D-aminoacyl-tRNA deacylase is an enzyme that removes D-amino acids mistakenly attached to tRNA, and the target here was the version from Roseiflexus castenholzii. The site was a stretch of helices and loops mixing aromatic rings, prolines and charged side chains.

Target sequence: MRAVIQRVSEASVTVDGRVIGAIGRGLLILLGVGVGDTEAEAKLLAEKSANLRIFADDEGRFNRSLLDIGGEALVVSQFTLYADTRRGRRPSFSDAAPPEIAAPLVEAFANELQRLGIAVGAGQFGAMMQVALVNDGPVTILLDSAIFREPRNRHER

The starting design was a helical minibinder of 82 residues: GKSAKEKLKDFIKKVEEKEGLEEMKEIFKELKKEGKVKNEDDFAIYAIQTAYALVYSGKMKMTTKKWNKFKDLINDFKDEAQ

A model of the two together, with the target as the first chain:
């Protein structure tokens, strides 16, 4: 499971000219579900996102998480995070999960954030969406669940 | 109808059938003419997103075999656009 996390002063999702989700200060989370993902990956990345210390404390140091500031999260499904560019000049999406797996896992991710006490806005799964944001920084973080389950591997064996 | 988007939806539902590449090219040309997609890369995203919407709305079921065939066909379409 992959997340692109952007620290925002505000973010919103529009479908067919209507705002369907909006947040103030917090995180916009673009969430991609990969082949082989389960609820374990959703819960892991939700907990990592909620506790990631990328908000400034009173001294300007990144010592506060989304939970610490009482911020909001806007969760948007993004299968293109599984773009594979290893074959030629065009991305393929072979590692993106089918929608019947992806939709409930995006919900599981959002539900875990809510269980942790975060107010969660959402996009509409499968809709053509316009995502507006003000990245506050900028600060953008990439999370991949495969990295957290597998210790960093420095050897090719 | 005859909308390019409805032709795309019908195509996705029957994607395990033979000889899909020429039909996909025709749908792409119509979507481009309607301004819905700019190029083959934009079409690939539009097509996958349309498949996501169809399954989520309950309009079809996507087996692993159908999903893999659909993705492979999109890749073949983009490779031929060179």

All the contacts and binding verdicts here came from predicted structures, and none was measured. The starting design could not be placed on the target with confidence, and each round mutated the current lead, the best design up to that point.

Round 1 changed the binder's D to E at position 42 and W to F at position 67. The result ranked slightly higher and became the current lead. It now had a defined placement, with F67 in its fourth helix resting on target A97, P98 and P99, while E42 in the third helix found no lasting partner. Aromatic rings pair well with prolines, making F67 the likelier contributor, though the mutations were not separated.

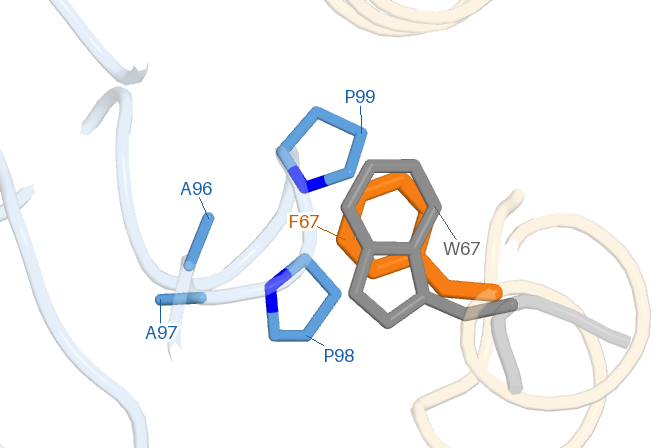
W to F at binder position 67, with the old side chain in gray, the new one in orange and target A96, A97, P98 and P99 in blue. Here and below, any dashes link polar atoms that lie close in one sampled model; only those that persist from model to model count as bonds in the text.

Round 2 combined A to R at position 53, V to S at 55, M to L at 62 and K to L at 78. It ranked about level, and the current lead stayed. The original residues had touched target G126, P99, E100 and P91, but the variant could not be reliably placed, so contacts could not explain the tie.

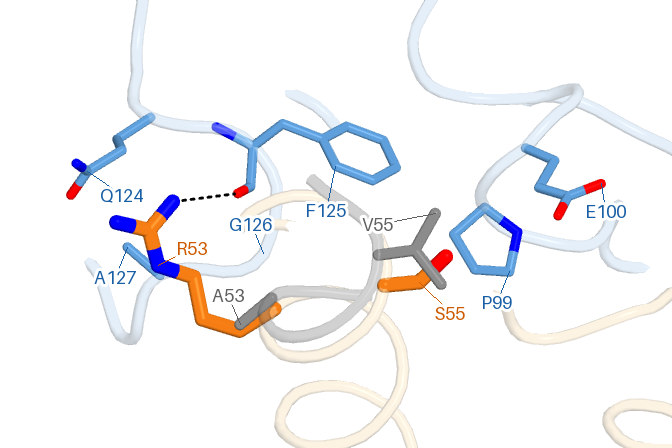
A to R at position 53 and V to S at 55, near target P99, E100, F125 and G126.

Round 3 tried M to N at position 62 and Q to Y at 82, both in loops. The pair was inferior by the score and was dropped. Binder M62 had leaned on target P99 and hydrogen-bonded through its backbone to E100, while binder Q82 lay against target R90. Polar asparagine may have been a poor neighbor for proline, but the new placement was uncertain.

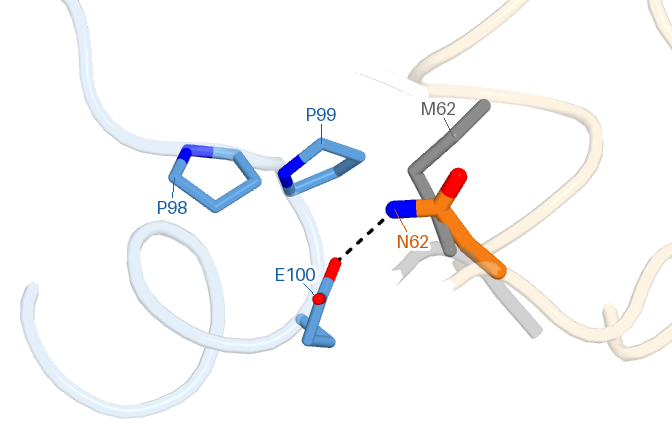
M to N at position 62, beside target P98, P99 and E100.

Round 4 made one mutation in the third helix, Y to F at position 46. Predicted binding was essentially unchanged, and it was not kept. The tyrosine had lacked a steady contact, whereas phenylalanine reached target M128, and binder D79 gained a salt bridge to target R89. The added contacts brought no clear advantage.

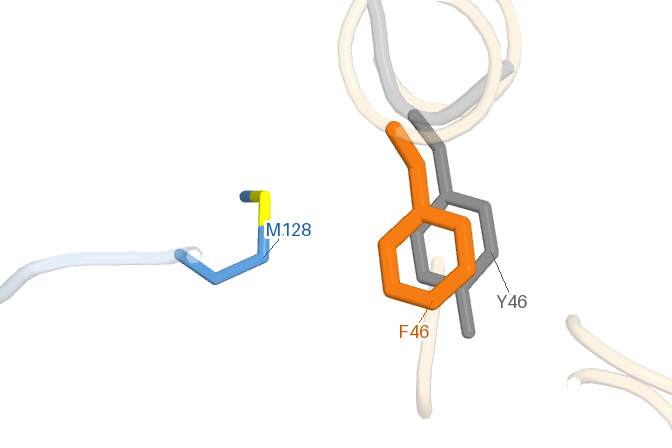
Y to F at position 46, next to target M128.

Round 5 brought Q to L at position 49, A to V at 51, Y to I at 56 and K to M at 78. The set ranked lower and was discarded. Binder Q49 and K78 had hydrogen-bonded to the target backbone at A127 and P91, while binder Y56 lay on target F125 and binder A51 grazed target P99. Nonpolar side chains cannot make those bonds, a plausible cost, although no dependable complex emerged to check.

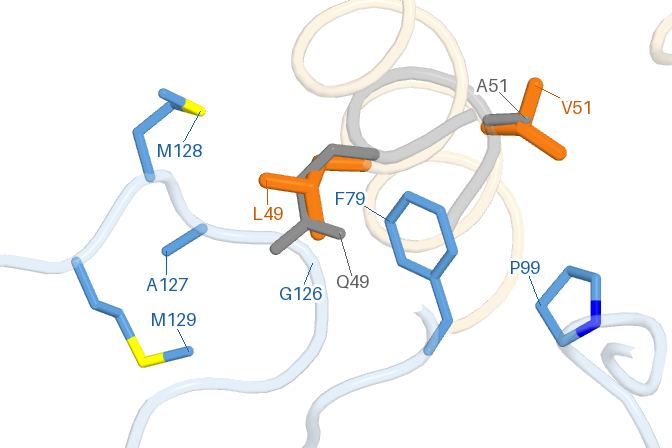
Q to L at position 49 and A to V at 51, with target F79, P99, A127 and M128.

Round 6 changed E to T at position 17, Y to K at 56, M to A at 60 and K to L at 78. This was predicted to boost binding, and all four were carried forward. Binder K56, in the third helix, kept the contact with target F125 and added a salt bridge to E107. Lysine seemed suited to both jobs, with a hydrocarbon stem for the ring and a positive tip for the acid. Position 78 traded its hydrogen bond for packing against target R90. In the loops, position 17 stayed off the interface and position 60 still only brushed target E100.

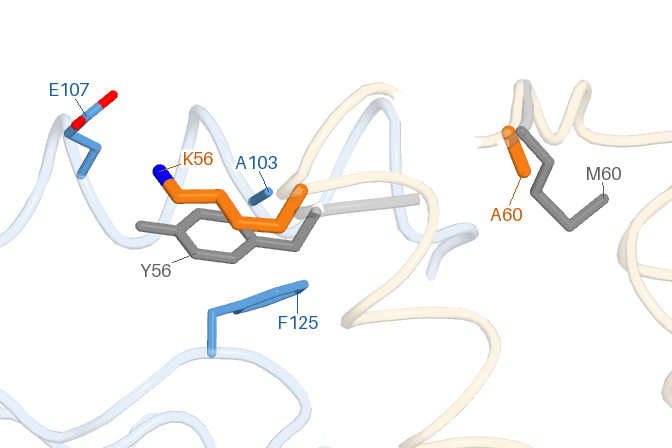
Y to K at position 56 and M to A at 60, with target A103, E107 and F125.

Round 7 paired I to V at position 12 with Q to N at 49. The ranking hardly moved, so neither was adopted. Position 12, in the first helix, had no stable target contact either way. The shorter N49 retained target G126 and M128 but lost F79 and the bond to A127. New hydrogen bonds from binder N75 and A81 to target S94 and R90 may have compensated.

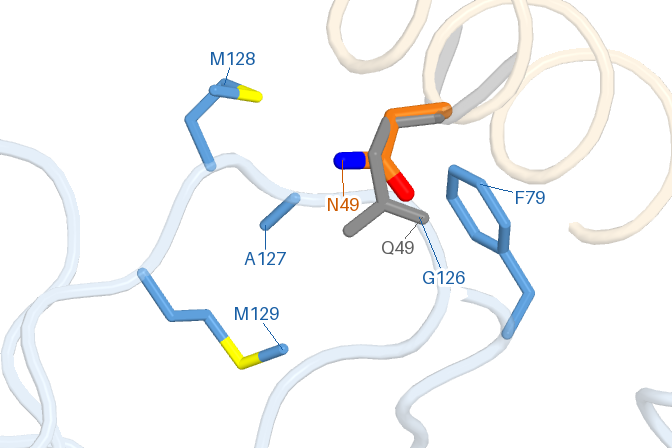
Q to N at position 49, among target F79, G126, A127 and M128.

Round 8 altered the third helix with I to N at position 45, Y to F at 52 and K to F at 56. It ranked far lower and was rejected. Binder I45 had covered target F79 and T80, while binder Y52 nestled among target F79, P99, A102 and F125 and hydrogen-bonded to the backbone of A97. The variant, which had no trustworthy placement, gave up a hydrophobic side chain, a hydroxyl and a salt-bridging charge at once. Any of these could have mattered.

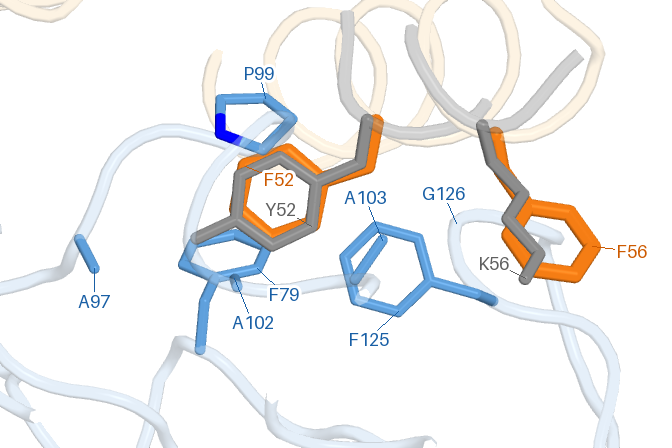
Y to F at position 52 and K to F at 56, with target F79, A97, P99 and F125.

Round 9 introduced Y to F at position 46, Q to N at 49, S to E at 57 and D to K at 72. Slightly superior by the score, it took over as the current lead. Position 46 touched target M128 before and after, position 49 again lost target F79 and A127, and binder I45 also slipped off F79. Positions 57 and 72 had no persistent partners, leaving the small gain unexplained.

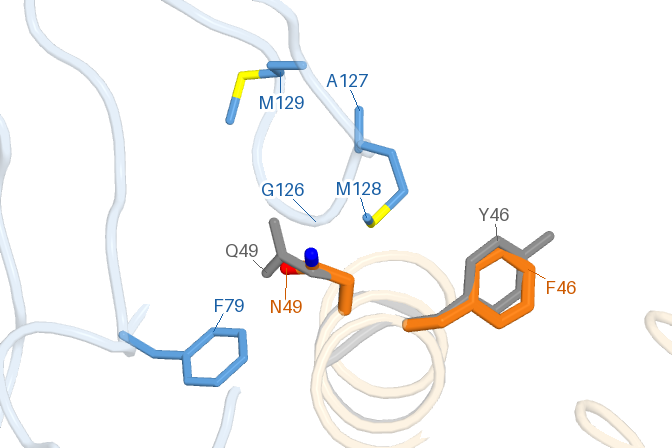
Q to N at position 49 and Y to F at 46, near target F79, G126 and M128.

Round 10 changed D to V at position 41, K to Y at 56 and T to G at 63. It ranked slightly higher and was kept. In the third helix, V41 gave up a salt bridge to target R90 but packed against both R90 and P91, and binder E40 took over the bridge. Binder Y56 lay on target A103 and F125 without the link to E107, while the loop glycine skimmed target P98 and E100. Elsewhere, binder I45 regained target F79, binder N75 bonded to target S94, and binder L78 left R90. No single mutation could be credited.

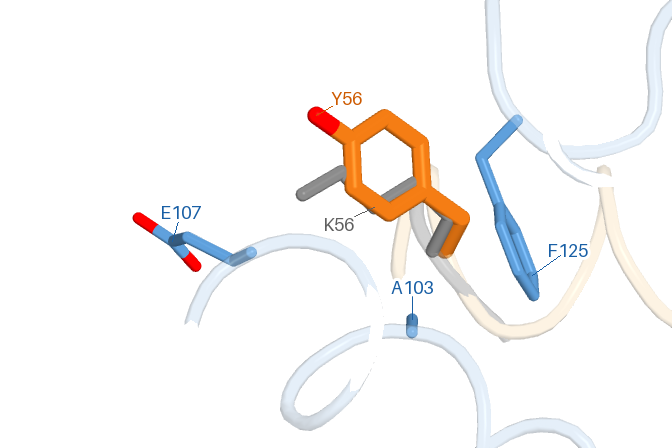
K to Y at position 56, beside target A103, E107 and F125.

Round 11 changed only Y to K at position 56. It was predicted to boost binding and gave the next current lead. Lysine let go of target A103, held F125 and restored the salt bridge to E107. This isolated comparison suggested that charge pairing was worth more than the ring's extra packing, and that round 10 had advanced despite its tyrosine.

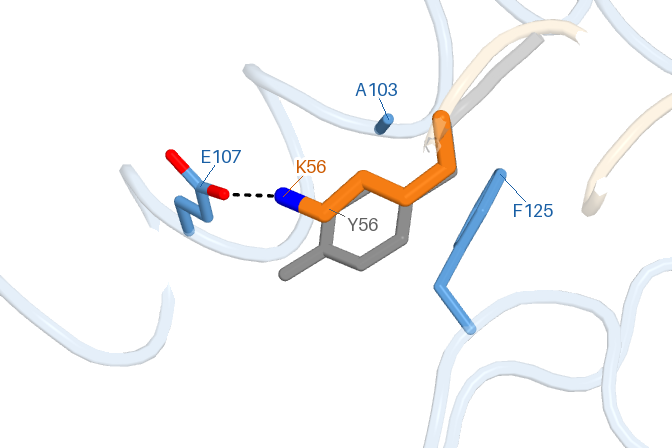
Y to K at position 56, beside target A103, E107 and F125.

Round 12 tried I to M at position 45, I to W at 48, M to H at 62 and F to Y at 67. It was far inferior by the score and was set aside. The two isoleucines had together covered target F79, T80, F93 and M128, while positions 62 and 67 held the target stretch from A97 to E100. Tryptophan may have crowded the hydrophobic patch, but with four mutations and no reliable placement, that remained a guess.

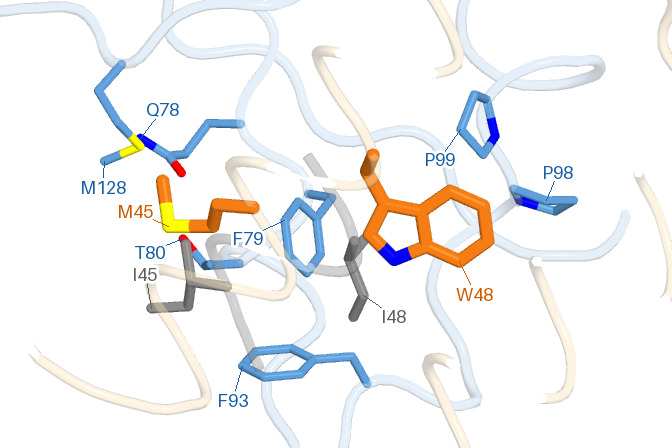
I to M at position 45 and I to W at 48, with target F79, T80, F93 and M128.

Round 13 paired A to T at position 53 with N to Y at 75. It ranked lower, and the current lead stood. Position 53 went from packing on target G126 to hydrogen-bonding with its backbone, and binder L78 returned to target R90. Position 75, in the fourth helix, kept target S92 but lost its bond to S94. The larger side chains may have fitted less comfortably, though the contacts did not single out a cause.

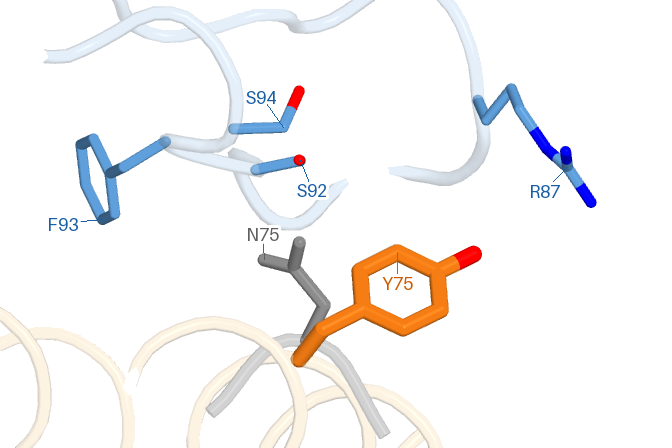
N to Y at position 75, near target R87, S92 and S94.

Round 14 paired I to V at position 12 with N to K at 75. It ranked higher, and both were carried forward. Binder V12 remained off the interface. Binder K75 lost the contacts with target S92 and S94 and sat near R87, where like charges should repel. The contacts did not account for this gain, but they suggested that position 75's bond to S94 was dispensable.

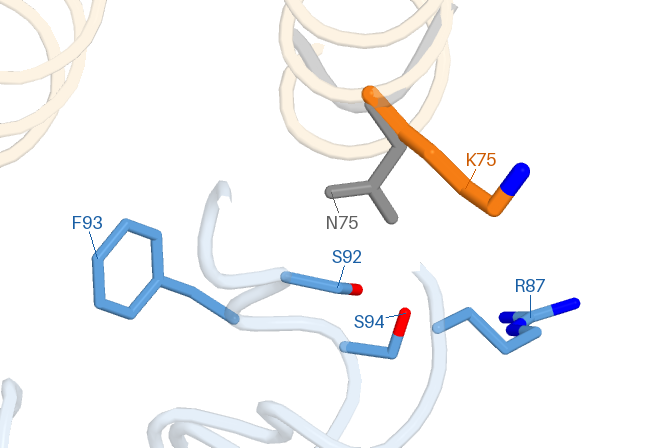
N to K at position 75, near target R87, S92 and S94.

Round 15 changed M to R at position 62 and T to F at 64. This was predicted to diminish binding sharply and was not kept. Position 62 lost its backbone hydrogen bond to target E100, although binder G63 picked one up. Phenylalanine pressed on target P98 and I101, which threonine had only grazed, and other contacts appeared with target F79 and R90. A distorted binder loop may have outweighed these additions.

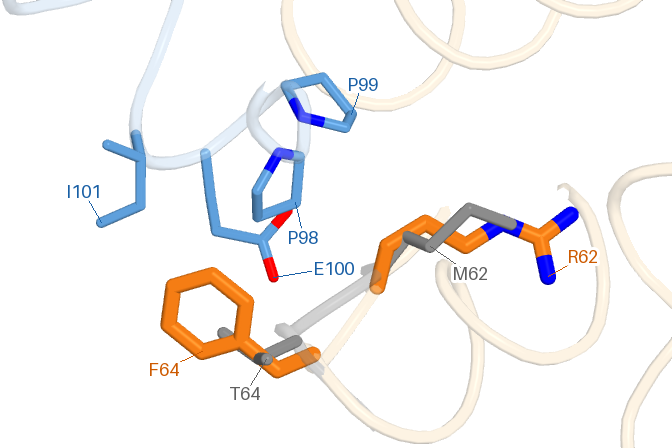
T to F at position 64 and M to R at 62, with target P98, P99, E100 and I101.

Round 16 restored three starting residues through N to Q at position 49, K to Y at 56 and F to W at 67. Inferior by the score, it was dropped. Binder Q49 recovered target F79 and A127, and binder W67 bonded to the backbone of target A96. However, binder K71 lost its own bond to A96, binder I45 left target M128, and the salt bridge to target E107 vanished. Round 11 made that bridge a reasonable suspect.

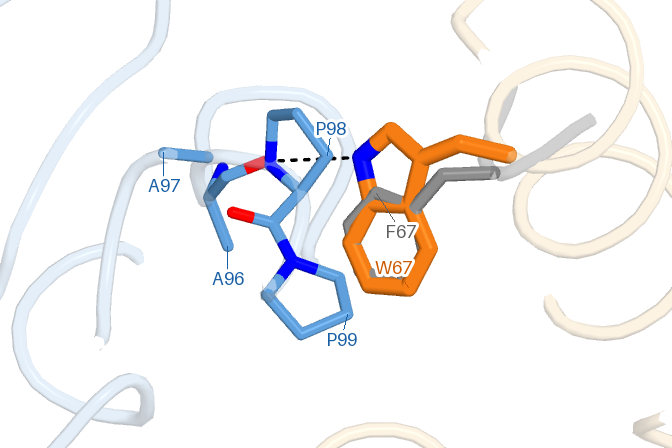
F to W at position 67, against target A96, A97, P98 and P99.

Round 17 combined V to D at position 41, F to Y at 46, I to L at 48 and N to Q at 49. It ranked far lower and was discarded. The mutated positions kept most of their partners, and binder D41 again formed a salt bridge with target R90. Yet the unchanged binder I45 lost target F79, T80 and M128, suggesting that modest substitutions had together unseated this part of the third helix.

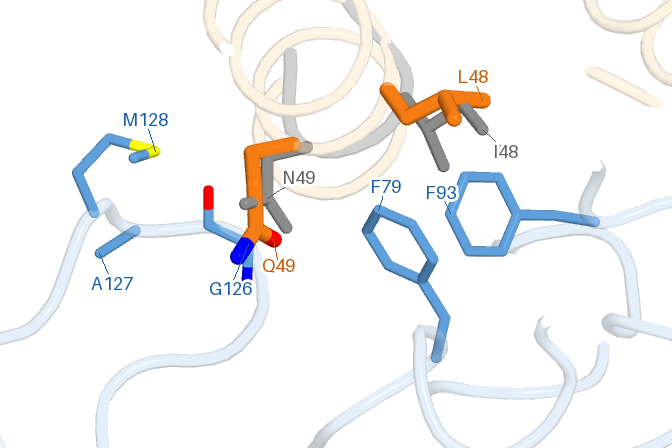
N to Q at position 49 and I to L at 48, with target F79, F93, G126 and M128.

Round 18 tried E to P at position 40 and I to F at 48. The pair was predicted to diminish binding and was rejected. Proline could not keep the salt bridge to target R90. Binder F48 held target F79 and F93 and also reached A96, but binder V41 and I45 lost target P91 and T80, respectively. The missing charge, the bulkier ring or proline's rigid backbone could each have contributed.

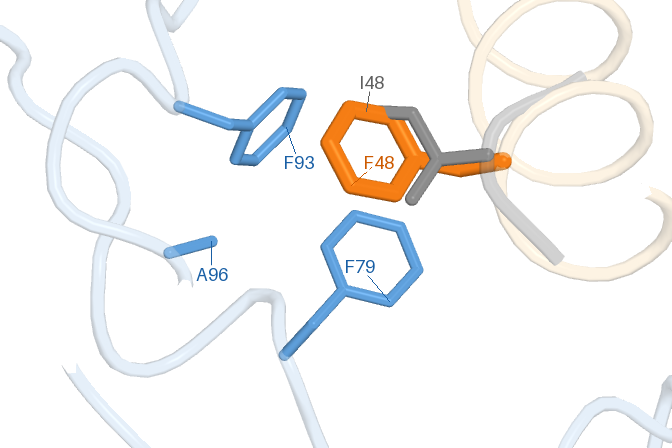
I to F at position 48, beside target F79, F93 and A96.

The best design overall was the one from round 14, carrying the surviving mutations from rounds 1, 6, 9, 10, 11 and 14. It ranked far higher than the start, and its interface was predicted with moderate confidence.

Final sequence: GKSAKEKLKDFVKKVETKEGLEEMKEIFKELKKEGKVKNEVEFAIFAINTAYALVKEGKAKMGTKKFNKFKKLIKDFLDEAQ

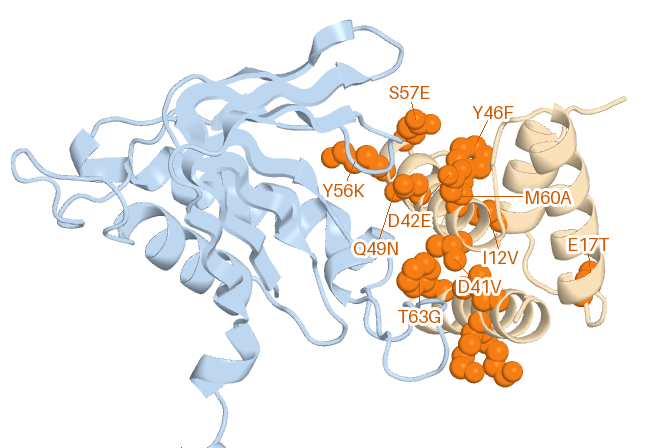
The whole final complex, with the target in pale blue, the binder in pale orange and side chains that differ from the start as orange spheres.

For this target, the predictions favored a helix laid across the hydrophobic surface of F79, F93, F125 and M128. On the binder, that meant isoleucines at 45 and 48, an aromatic ring at 46, and a tyrosine at 52 that both packed and bonded to the target backbone, with compact N49, A53 and V55 alongside. Most of these were tested only in groups. The clearest individual preference was lysine over tyrosine at 56, reaching both target F125 and E107.

Around that core, the favored design met target R90 and P91 with an acid at 40 and a valine at 41. It also bonded the backbone of its M62 to target E100, set a phenylalanine at 67 against target P98 and P99, and used a lysine at 71 to reach the target backbone at S94 and A96.

The predictions disfavored combinations that replaced I45 or I48, removed the hydroxyl at 52, or put arginine at 62 beside a bulky ring at 64. Added contacts often failed to raise the ranking, so a mutation was best judged together with what happened to its neighbors, especially binder I45.